# Editing a nanobody against a STAS/SEC14 domain-containing protein

The target is a STAS/SEC14 domain-containing protein from an unclassified Thalassotalea.

Target sequence: MKYTMTFGMIHKVANNIVEIFLDENSVFNIETYKEYREFINQNFEKPYGVIINQVNKADFDNDVVTPIVKNEDVAGIASVTYWRENERVAKRFIKLAQDHRLPMRTFSAYQLGRMKARQWLELEILKQSENV

Starting nanobody, numbered sequentially along the chain: QVKLQESGGGLVQPGGSLRLSCASSVPVFSIGQVGWYRQAPGKQRELVAGIFRSGATFYADSVKGRFTISRDDAKNTVFLQMNSLTTEDTAVYYCNASNTVNRVIYQYWGQGTQVTVSS

A model of the two together, with the target as the first chain:
């Protein structure tokens, strides 16, 4: 099921997996993050997996990177990349995610990245549920 | 407990409009999300629009641009304005209040109101 937000679109892939599409040429910031968090809080089971689908050229404000990575309700982040510039955006998150022990991986859209991202997140969520 | 009562459903021709109301037993500004779901015969119940405590709104892609959700805090009521209706919009529409406490989502449902779009 797909929902329109001010920053773009949310795809509810599963009750505990969200796929996010940012609008072309947009910047995801603290205000749009708050809106995203309100939607997640009411509509997704926790912990949940996040797929960042980078089909559109978009960026993240520096102030939003840390809150995203420090969110304890997130089991993992999968970036689905389409362009070289997507990899640079993803790299800003990966080092900080490693420092906070948040599983994060990139997947090429042209190598079944959306399917692989979902499968990887399903496994990460399962691992974390068994450790409770 | 949150009690919800829907009204405003009915029969309308394609291209027509309806406005649904959802009256709440508690202040709507205290509810994390108030949403409208719909369920057509033989289909799963789907969330079509919602409004958060903050006042921010969202819409399913299938209704974006045609439906508008709003709330009146003084009346403890949430509205769904439905324009440019098609036969695909025929369903029972349910008001839902959702609050999340300690990672658990608590939901409260109205009884539903029928919307029928037919020539």
């Amino acid at each position: 099921m797909k929902y329109t937000m001010t920053f773009g679109m949310i795809h509810k892939v599963a009750n505990n997996i969200v796929e996010i599409f940012l609008d072309e040429n947009s910047v995801f910031n603290i205000e749009t993050y708050k809106e995203y968090r309100e939607f997640i809080n009411q509509n997704f089971e926790k912990p949940y997996g996040v797929i960042i689908n980078q089909v559109n050229k978009a960026d993240f404000d520096n102030d939003v990177v840390t809150p995203i990575v420090k969110n304890e309700d997130v089991a993992g982040i999968a970036s689905v990349t389409y362009w070289r510039e997507n990899e640079r955006v993803a790299k800003r998150f990966i080092k900080l995610a490693q420092d906070h022990r948040l599983p994060m991986r990139t997947f090429s859209a042209y190598q079944l990245g959306r399917m692989k991202a979902r499968q990887w997140l399903e496994l990460e969520i399962l691992k974390q549920s068994e450790n409770v | 407990q949150v009690k919800l009562q829907e009204s405003g459903g009915g029969l309308v021709q394609p291209g027509g409009s309806l406005r649904l109301s959802c009256a709440s037993s508690v202040p709507v500004f205290s509810i994390g999300q108030v949403g409208w779901y719909r369920q057509a015969p033989g289909k799963q119940r789907e969330l079509v629009a919602g409004i958060f405590r903050s006042g921010a709104t969202f819409y399913a892609d299938s209704v974006k641009g045609r439906f508008t959700i709003s709330r009146d805090d003084a009346k403890n009521t949430v509205f769904l304005q439905m324009n440019s209706l098609t036969t695909e919009d025929t369903a029972v529409y349910y008001c839902n209040a959702s609050n999340t406490v300690n990672r658990v989502i608590y939901q409260y449902w109205g009884q539903g109101t029928q919307v029928t779009v037919s020539s």

All structures and binding effects described here are computed predictions, and none has been measured.

## Glycine 32 to aspartate and phenylalanine 58 to tyrosine

What happens when the starting nanobody, our first template, gains an acid in CDR1 and a hydroxyl in CDR2?

The pair is predicted to diminish binding sharply. The binder's Phe58 packs against target Tyr3, Met5 and Phe39, whereas tyrosine loses Tyr3. Gly32 grazes target Gln42, but aspartate brushes Glu38 instead, where like charges may repel. CDR3 also loses contacts. Either edit could be responsible, and neither is kept.

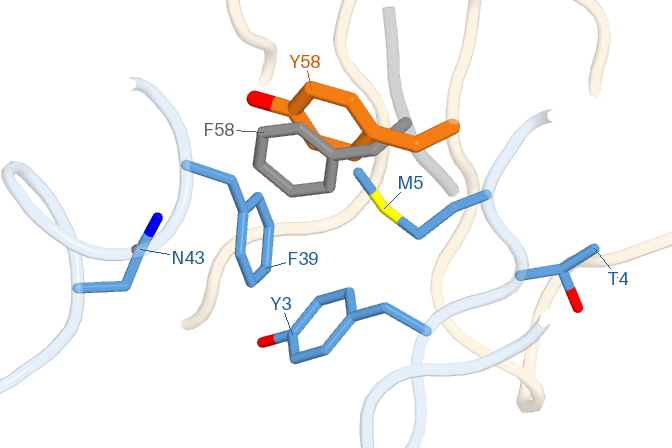
Phenylalanine 58 to tyrosine near target Tyr3, Met5 and Phe39, with the old side chain gray, the new one orange and target residues blue. Each close-up shows one of several predicted models, with close polar atoms joined by dashes; the description keeps to bonds found in a majority of the models.

## Glutamine 33 to histidine and phenylalanine 58 to serine

How does the binder fare with a ring added in CDR1 and another removed from CDR2?

It underperforms badly in silico, and the model cannot place it reliably. In the template, Gln33 rests on target Gln42 and hydrogen-bonds to Asn43. Histidine may not reproduce that geometry, and serine is probably too small and polar for the hydrophobic patch under Phe58.

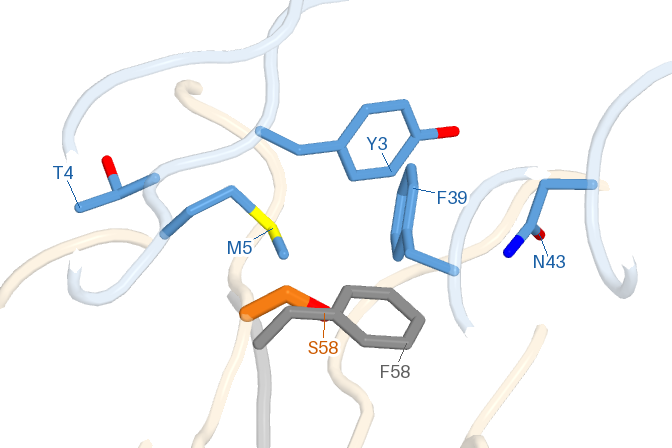
Phenylalanine 58 to serine, with target Tyr3, Met5 and Phe39.

## Serine 98 to asparagine and arginine 103 to tyrosine

Can CDR3 take a larger polar residue and trade a charge for a ring?

These edits are predicted to be highly damaging, leaving no dependable pose. The template's Ser98 hydrogen-bonds to target Gln42, while Arg103 lies against target Lys46 and forms a salt bridge with Asp73. Tyrosine cannot supply that charge, and asparagine may crowd Gln42.

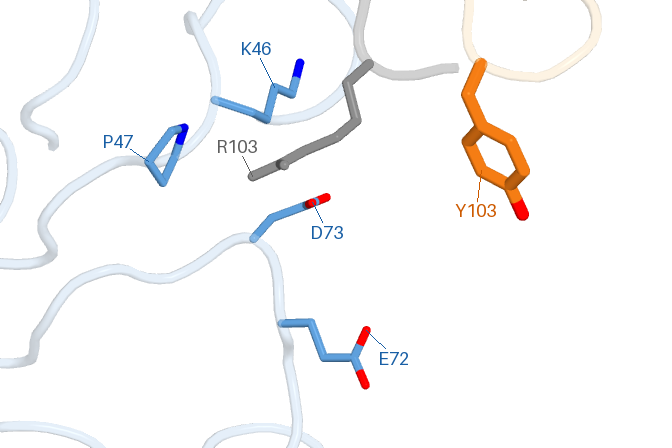
Arginine 103 to tyrosine, overlaid on the template's pose near target Lys46, Glu72 and Asp73.

## Glycine 32 to leucine

What does a hydrophobic side chain at this CDR1 position do?

By the model, the variant is far less likely to bind. Leucine only skims target Gln42, as glycine does. Meanwhile, the binder's Thr100 loses hydrogen bonds involving its own backbone and that of target Asn41, and Arg103 leaves target Lys46. Bulk at position 32 may therefore disturb CDR3.

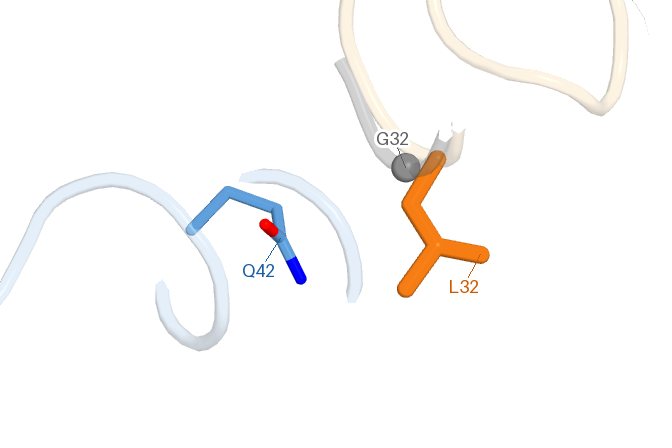
Glycine 32 to leucine beside target Gln42.

## Serine 54 to aspartate and tyrosine 59 to phenylalanine

How does CDR2 respond to gaining an acid and shedding a tyrosine hydroxyl?

The combination is predicted to be strongly deleterious, and no convincing complex emerges. The template's Ser54 hydrogen-bonds to Glu38 on a target helix, so aspartate would set acid against acid. Tyr59 pairs with target Thr4 through backbone atoms that phenylalanine retains. Aspartate is the likelier cause, though it is not tested alone.

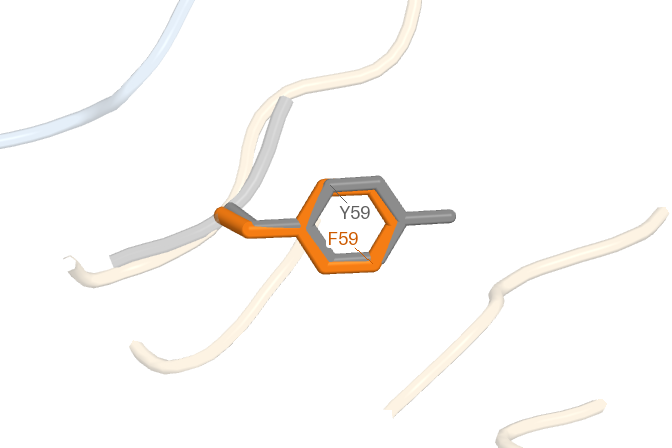
Tyrosine 59 to phenylalanine, overlaid on the template's pose, with no target residue close enough to draw.

## Phenylalanine 52 to glycine

What follows from removing this CDR2 side chain altogether?

Predicted binding falls steeply, and the binder's placement becomes uncertain. The template's Phe52 covers Glu38 and Phe39 on the target helix. Glycine presumably leaves that surface bare and makes the loop more flexible.

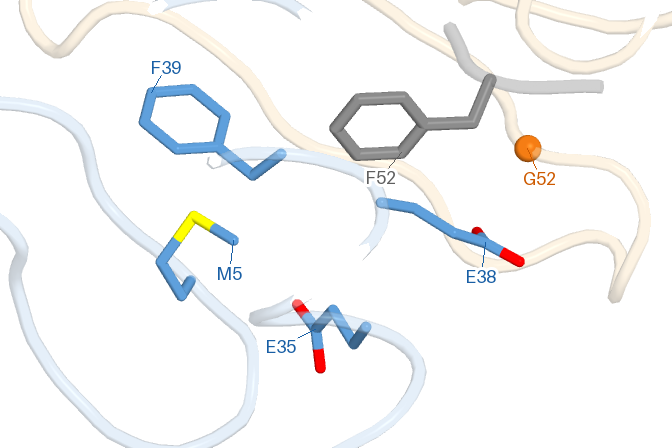
Phenylalanine 52 to glycine near target Glu38 and Phe39.

## Phenylalanine 29 to serine

Does it matter if a CDR1 ring becomes a small polar group?

The edit is predicted to boost binding, and the variant becomes the template. Neither phenylalanine nor serine touches the target consistently, so contacts do not explain the gain. An effect on the loop's shape is one possibility.

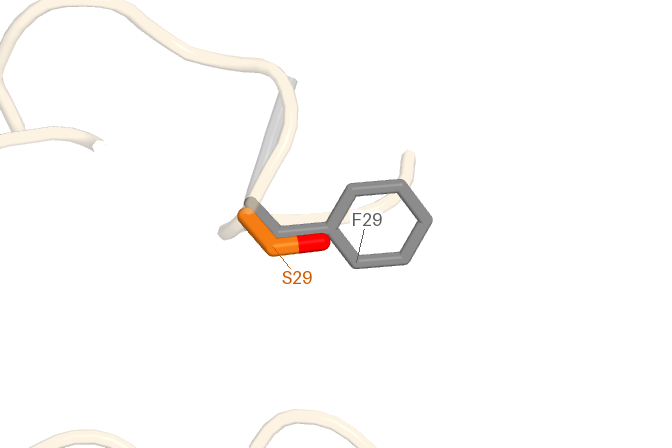
Phenylalanine 29 to serine, with no target residue close enough to draw.

## Arginine 103 to leucine and isoleucine 105 to glutamine

What if CDR3 turns a charged position hydrophobic and a hydrophobic position polar?

The variant falls far short of the template in silico and has no reliable pose. Besides its Lys46 and Asp73 contacts on the target, the template's Arg103 hydrogen-bonds to the backbone of target Glu72. Leucine can make neither that bond nor the salt bridge. Glutamine may also fit less snugly than Ile105 against target Gln42 and Asn43.

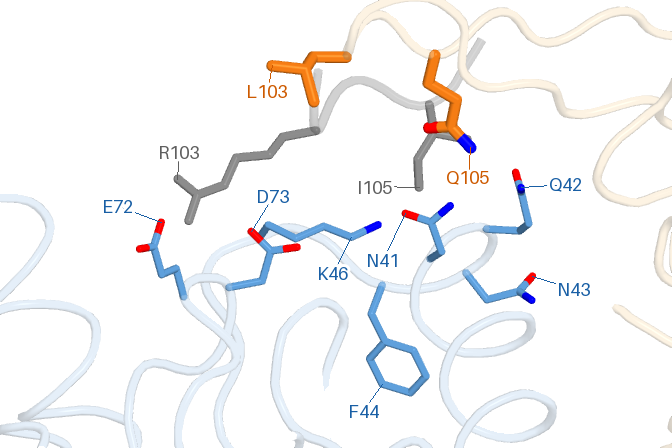
Arginine 103 to leucine and isoleucine 105 to glutamine, overlaid on the template's pose near target Gln42, Asn43, Lys46, Glu72 and Asp73.

## Valine 34 to asparagine and threonine 100 to serine

How do a more polar CDR1 residue and a trimmed CDR3 residue perform together?

They are predicted to diminish binding. The binder's Thr100 packs against target Asn41 and hydrogen-bonds to both Asn41 and Gln42. Serine, lacking the methyl group, loses the packing and the side-chain bond to Gln42, and Arg103 lets go of target Glu72. Position 34 makes no lasting contact either way, but asparagine could unsettle the nanobody's fold.

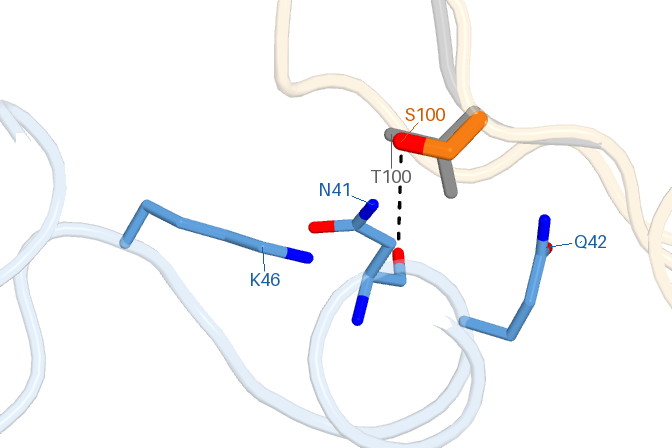
Threonine 100 to serine near target Asn41 and Gln42.

## Alanine 56 to histidine and asparagine 99 to threonine

What comes of a larger residue in CDR2 alongside a branched one in CDR3?

The model rates this binder much less likely to bind and finds no trustworthy pose. The template's Ala56 sits against target Glu35, where histidine may lack room. Asn99 only brushes target Gln42, although replacing it could reshape CDR3.

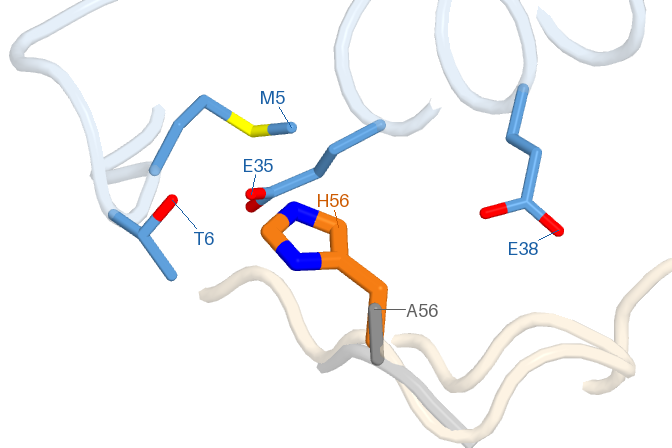
Alanine 56 to histidine, overlaid on the template's pose near target Met5, Glu35 and Glu38.

## Serine 54 to asparagine and phenylalanine 58 to threonine

How does CDR2 fare with a neutral amide and a small branched side chain?

The pair is predicted to be very damaging, and the binding geometry is unresolved. The template's Ser54 holds target Glu38 through both backbone and side chain, an arrangement that longer asparagine may spoil. Threonine probably cannot span target Tyr3, Met5 and Phe39 as Phe58 does.

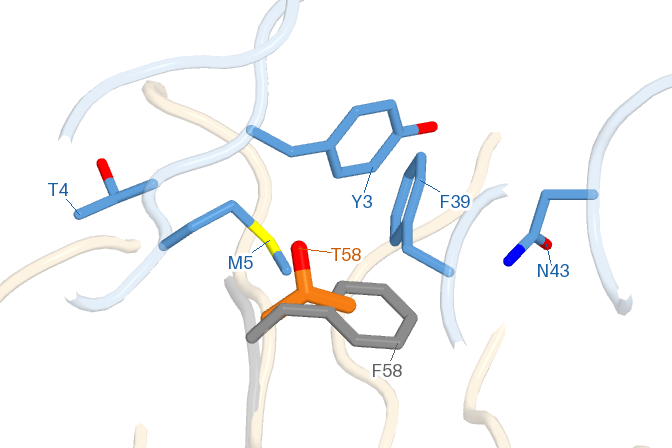
Phenylalanine 58 to threonine, overlaid on the template's pose near target Tyr3, Met5 and Phe39.

## Phenylalanine 52 to leucine and asparagine 102 to lysine

What is the effect of an aliphatic residue in CDR2 plus a positive charge in CDR3?

This design outperforms the template in silico and replaces it. Leu52 keeps the packing on target Glu38 and Phe39, so a ring is apparently unnecessary. Position 102 has no persistent contact before or after, and the binder's Ile105 loses target Asn43. The contacts offer no clear reason for the gain, and neither edit can be credited alone.

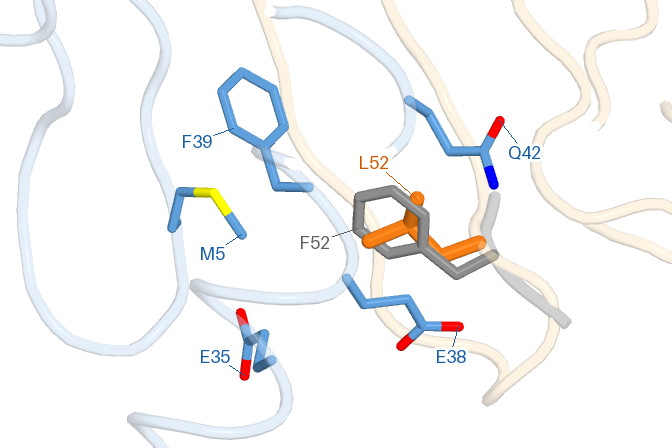
Phenylalanine 52 to leucine near target Glu38, Phe39 and Gln42.

## Threonine 57 to isoleucine and threonine 100 to proline

What happens when threonines in CDR2 and CDR3 both become nonpolar?

The edits are predicted to be deleterious. Proline has neither a hydroxyl nor a backbone NH, and it merely rests on target Gln42, giving up Thr100's hydrogen bonds and Asn41 packing. The binder's Leu52 gains contact with Gln42, but Arg103 loses target Lys46. Ile57 only grazes target Thr4, while Thr57 also brushes Met5 and Glu35. The lost hydrogen bonds seem the likelier cost.

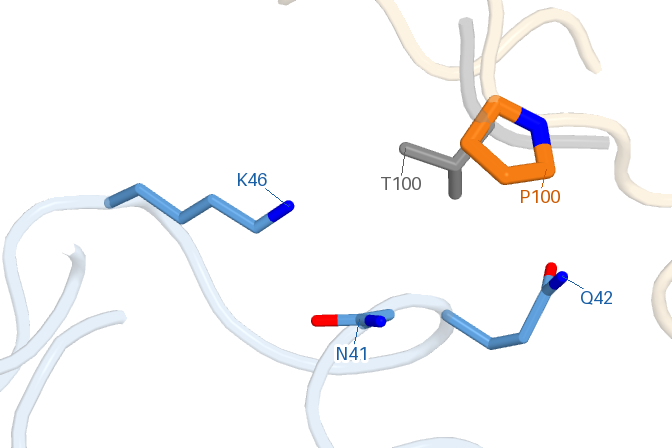
Threonine 100 to proline near target Asn41, Gln42 and Lys46.

## Leucine 52 to asparagine

Can a polar residue of similar size stand in at this CDR2 position?

Asparagine underperforms by a wide margin in silico, with no credible pose. The template's Leu52 lies against target Glu38 and Phe39. Together with the glycine result, this suggests that the site needs hydrophobic bulk.

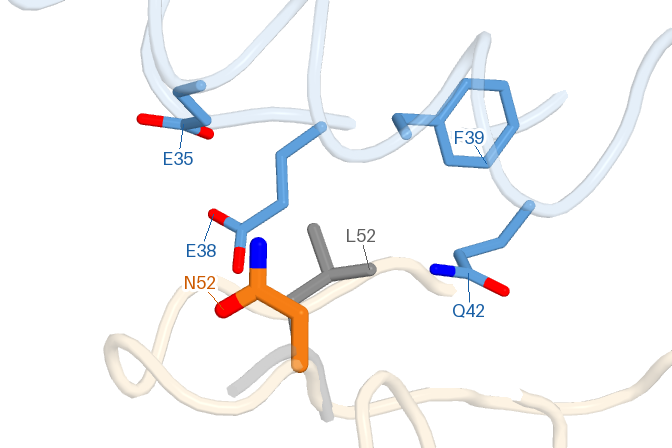
Leucine 52 to asparagine, overlaid on the template's pose near target Glu38 and Phe39.

## Leucine 52 to isoleucine and serine 98 to threonine

How do side chains that branch beside the backbone perform in CDR2 and CDR3?

The binder becomes less likely to bind, by the model. Ile52 contacts target Glu35 and Glu38 but misses Phe39, so shape may matter as well as hydrophobicity. Thr98 packs on target Gln42 in place of serine's hydrogen bond. The binder also loses Ser54's backbone bond to Glu38 and Ile105's contact with Gln42.

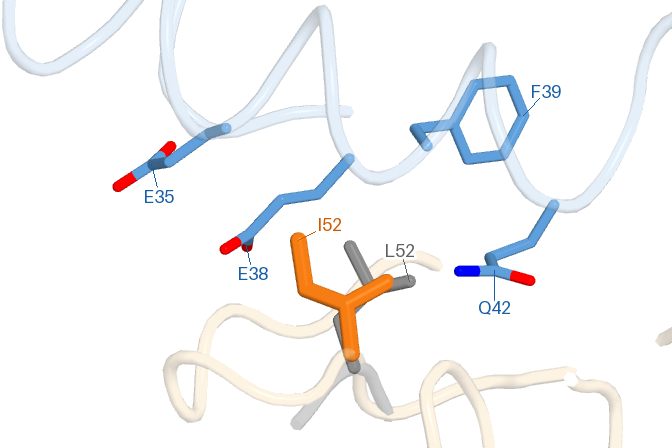
Leucine 52 to isoleucine near target Glu35, Glu38 and Phe39.

## Glycine 32 to threonine and threonine 100 to histidine

What results from enlarging residues in both CDR1 and CDR3?

Binding is predicted to diminish greatly. Thr32 packs on target Gln42, which glycine only skims. However, His100 loses threonine's hydrogen bonds and makes just glancing contact with target Asn41, Gln42 and Lys46. The binder's Arg103 and Ile105 also come away from Lys46 and Gln42, respectively, suggesting that the added bulk displaces CDR3.

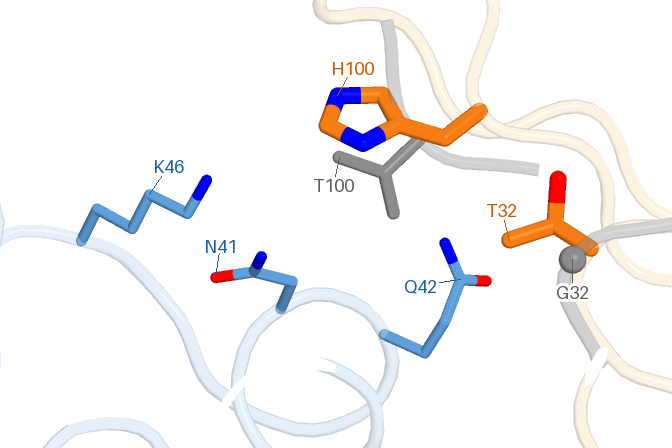
Glycine 32 to threonine and threonine 100 to histidine near target Asn41, Gln42 and Lys46.

## Serine 98 to alanine and glutamine 107 to lysine

How does CDR3 fare with a hydroxyl removed and a positive charge added?

The pair is predicted to be advantageous and is carried forward. Ala98 gives up serine's hydrogen bond and only brushes target Gln42, while the binder's Ile105 regains target Asn43. Position 107 has no stable contact in either form. Given the asparagine and threonine variants, small size may matter more than hydrogen bonding at position 98, though no round isolates this.

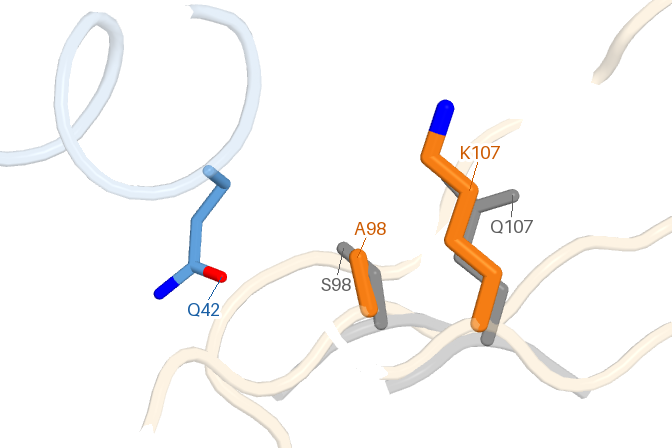
Serine 98 to alanine and glutamine 107 to lysine, with target Gln42.

## The resulting design

The best design carries Ser29, Leu52, Ala98, Lys102 and Lys107. It far outperforms the starting nanobody in silico, and its interface is modelled with confidence.

Final sequence: QVKLQESGGGLVQPGGSLRLSCASSVPVSSIGQVGWYRQAPGKQRELVAGILRSGATFYADSVKGRFTISRDDAKNTVFLQMNSLTTEDTAVYYCNAANTVKRVIYKYWGQGTQVTVSS

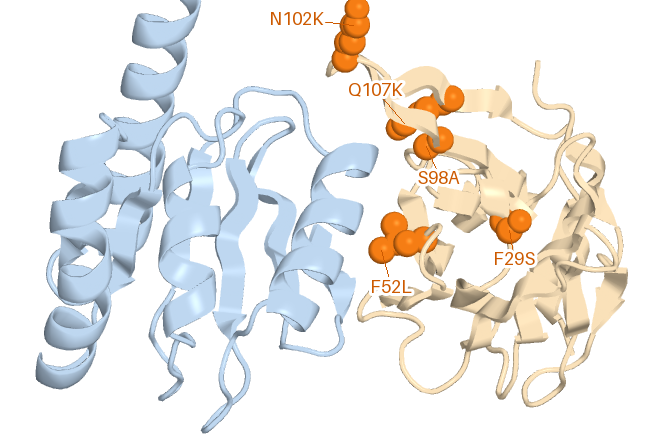
The whole final complex, with the target pale blue, the binder pale orange and side chains that differ from the start as orange spheres.

## What the target wants from a binder

Along the target's opening strand, the predictions favor backbone pairing of binder Tyr59 with target Thr4 and of binder Asp61 with target Lys2, supported by framework packing. The binder's Phe58 covers the neighboring patch of Tyr3, Met5 and Phe39.

On the target helix, they favor a hydrophobic residue at binder position 52 that reaches Phe39, as leucine and phenylalanine do. Small Ser54 and Ala56 suit target Glu38 and Glu35. The binder's Gln33, Thr100 and Ile105 supply hydrogen bonds and packing around target Asn41, Gln42 and Asn43, while Arg103 brings a positive charge to target Asp73. The favored designs keep glycine at position 32 and a small residue at 98. Ser29, Lys102 and Lys107 accompany predicted gains without steady target contact.

The predictions argue against glycine or asparagine at binder position 52, added bulk at 32, acids facing target Glu38, and replacing Phe58, Thr100 or Arg103. The evidence is firmest at positions 32 and 52, since the other warnings rest on paired edits.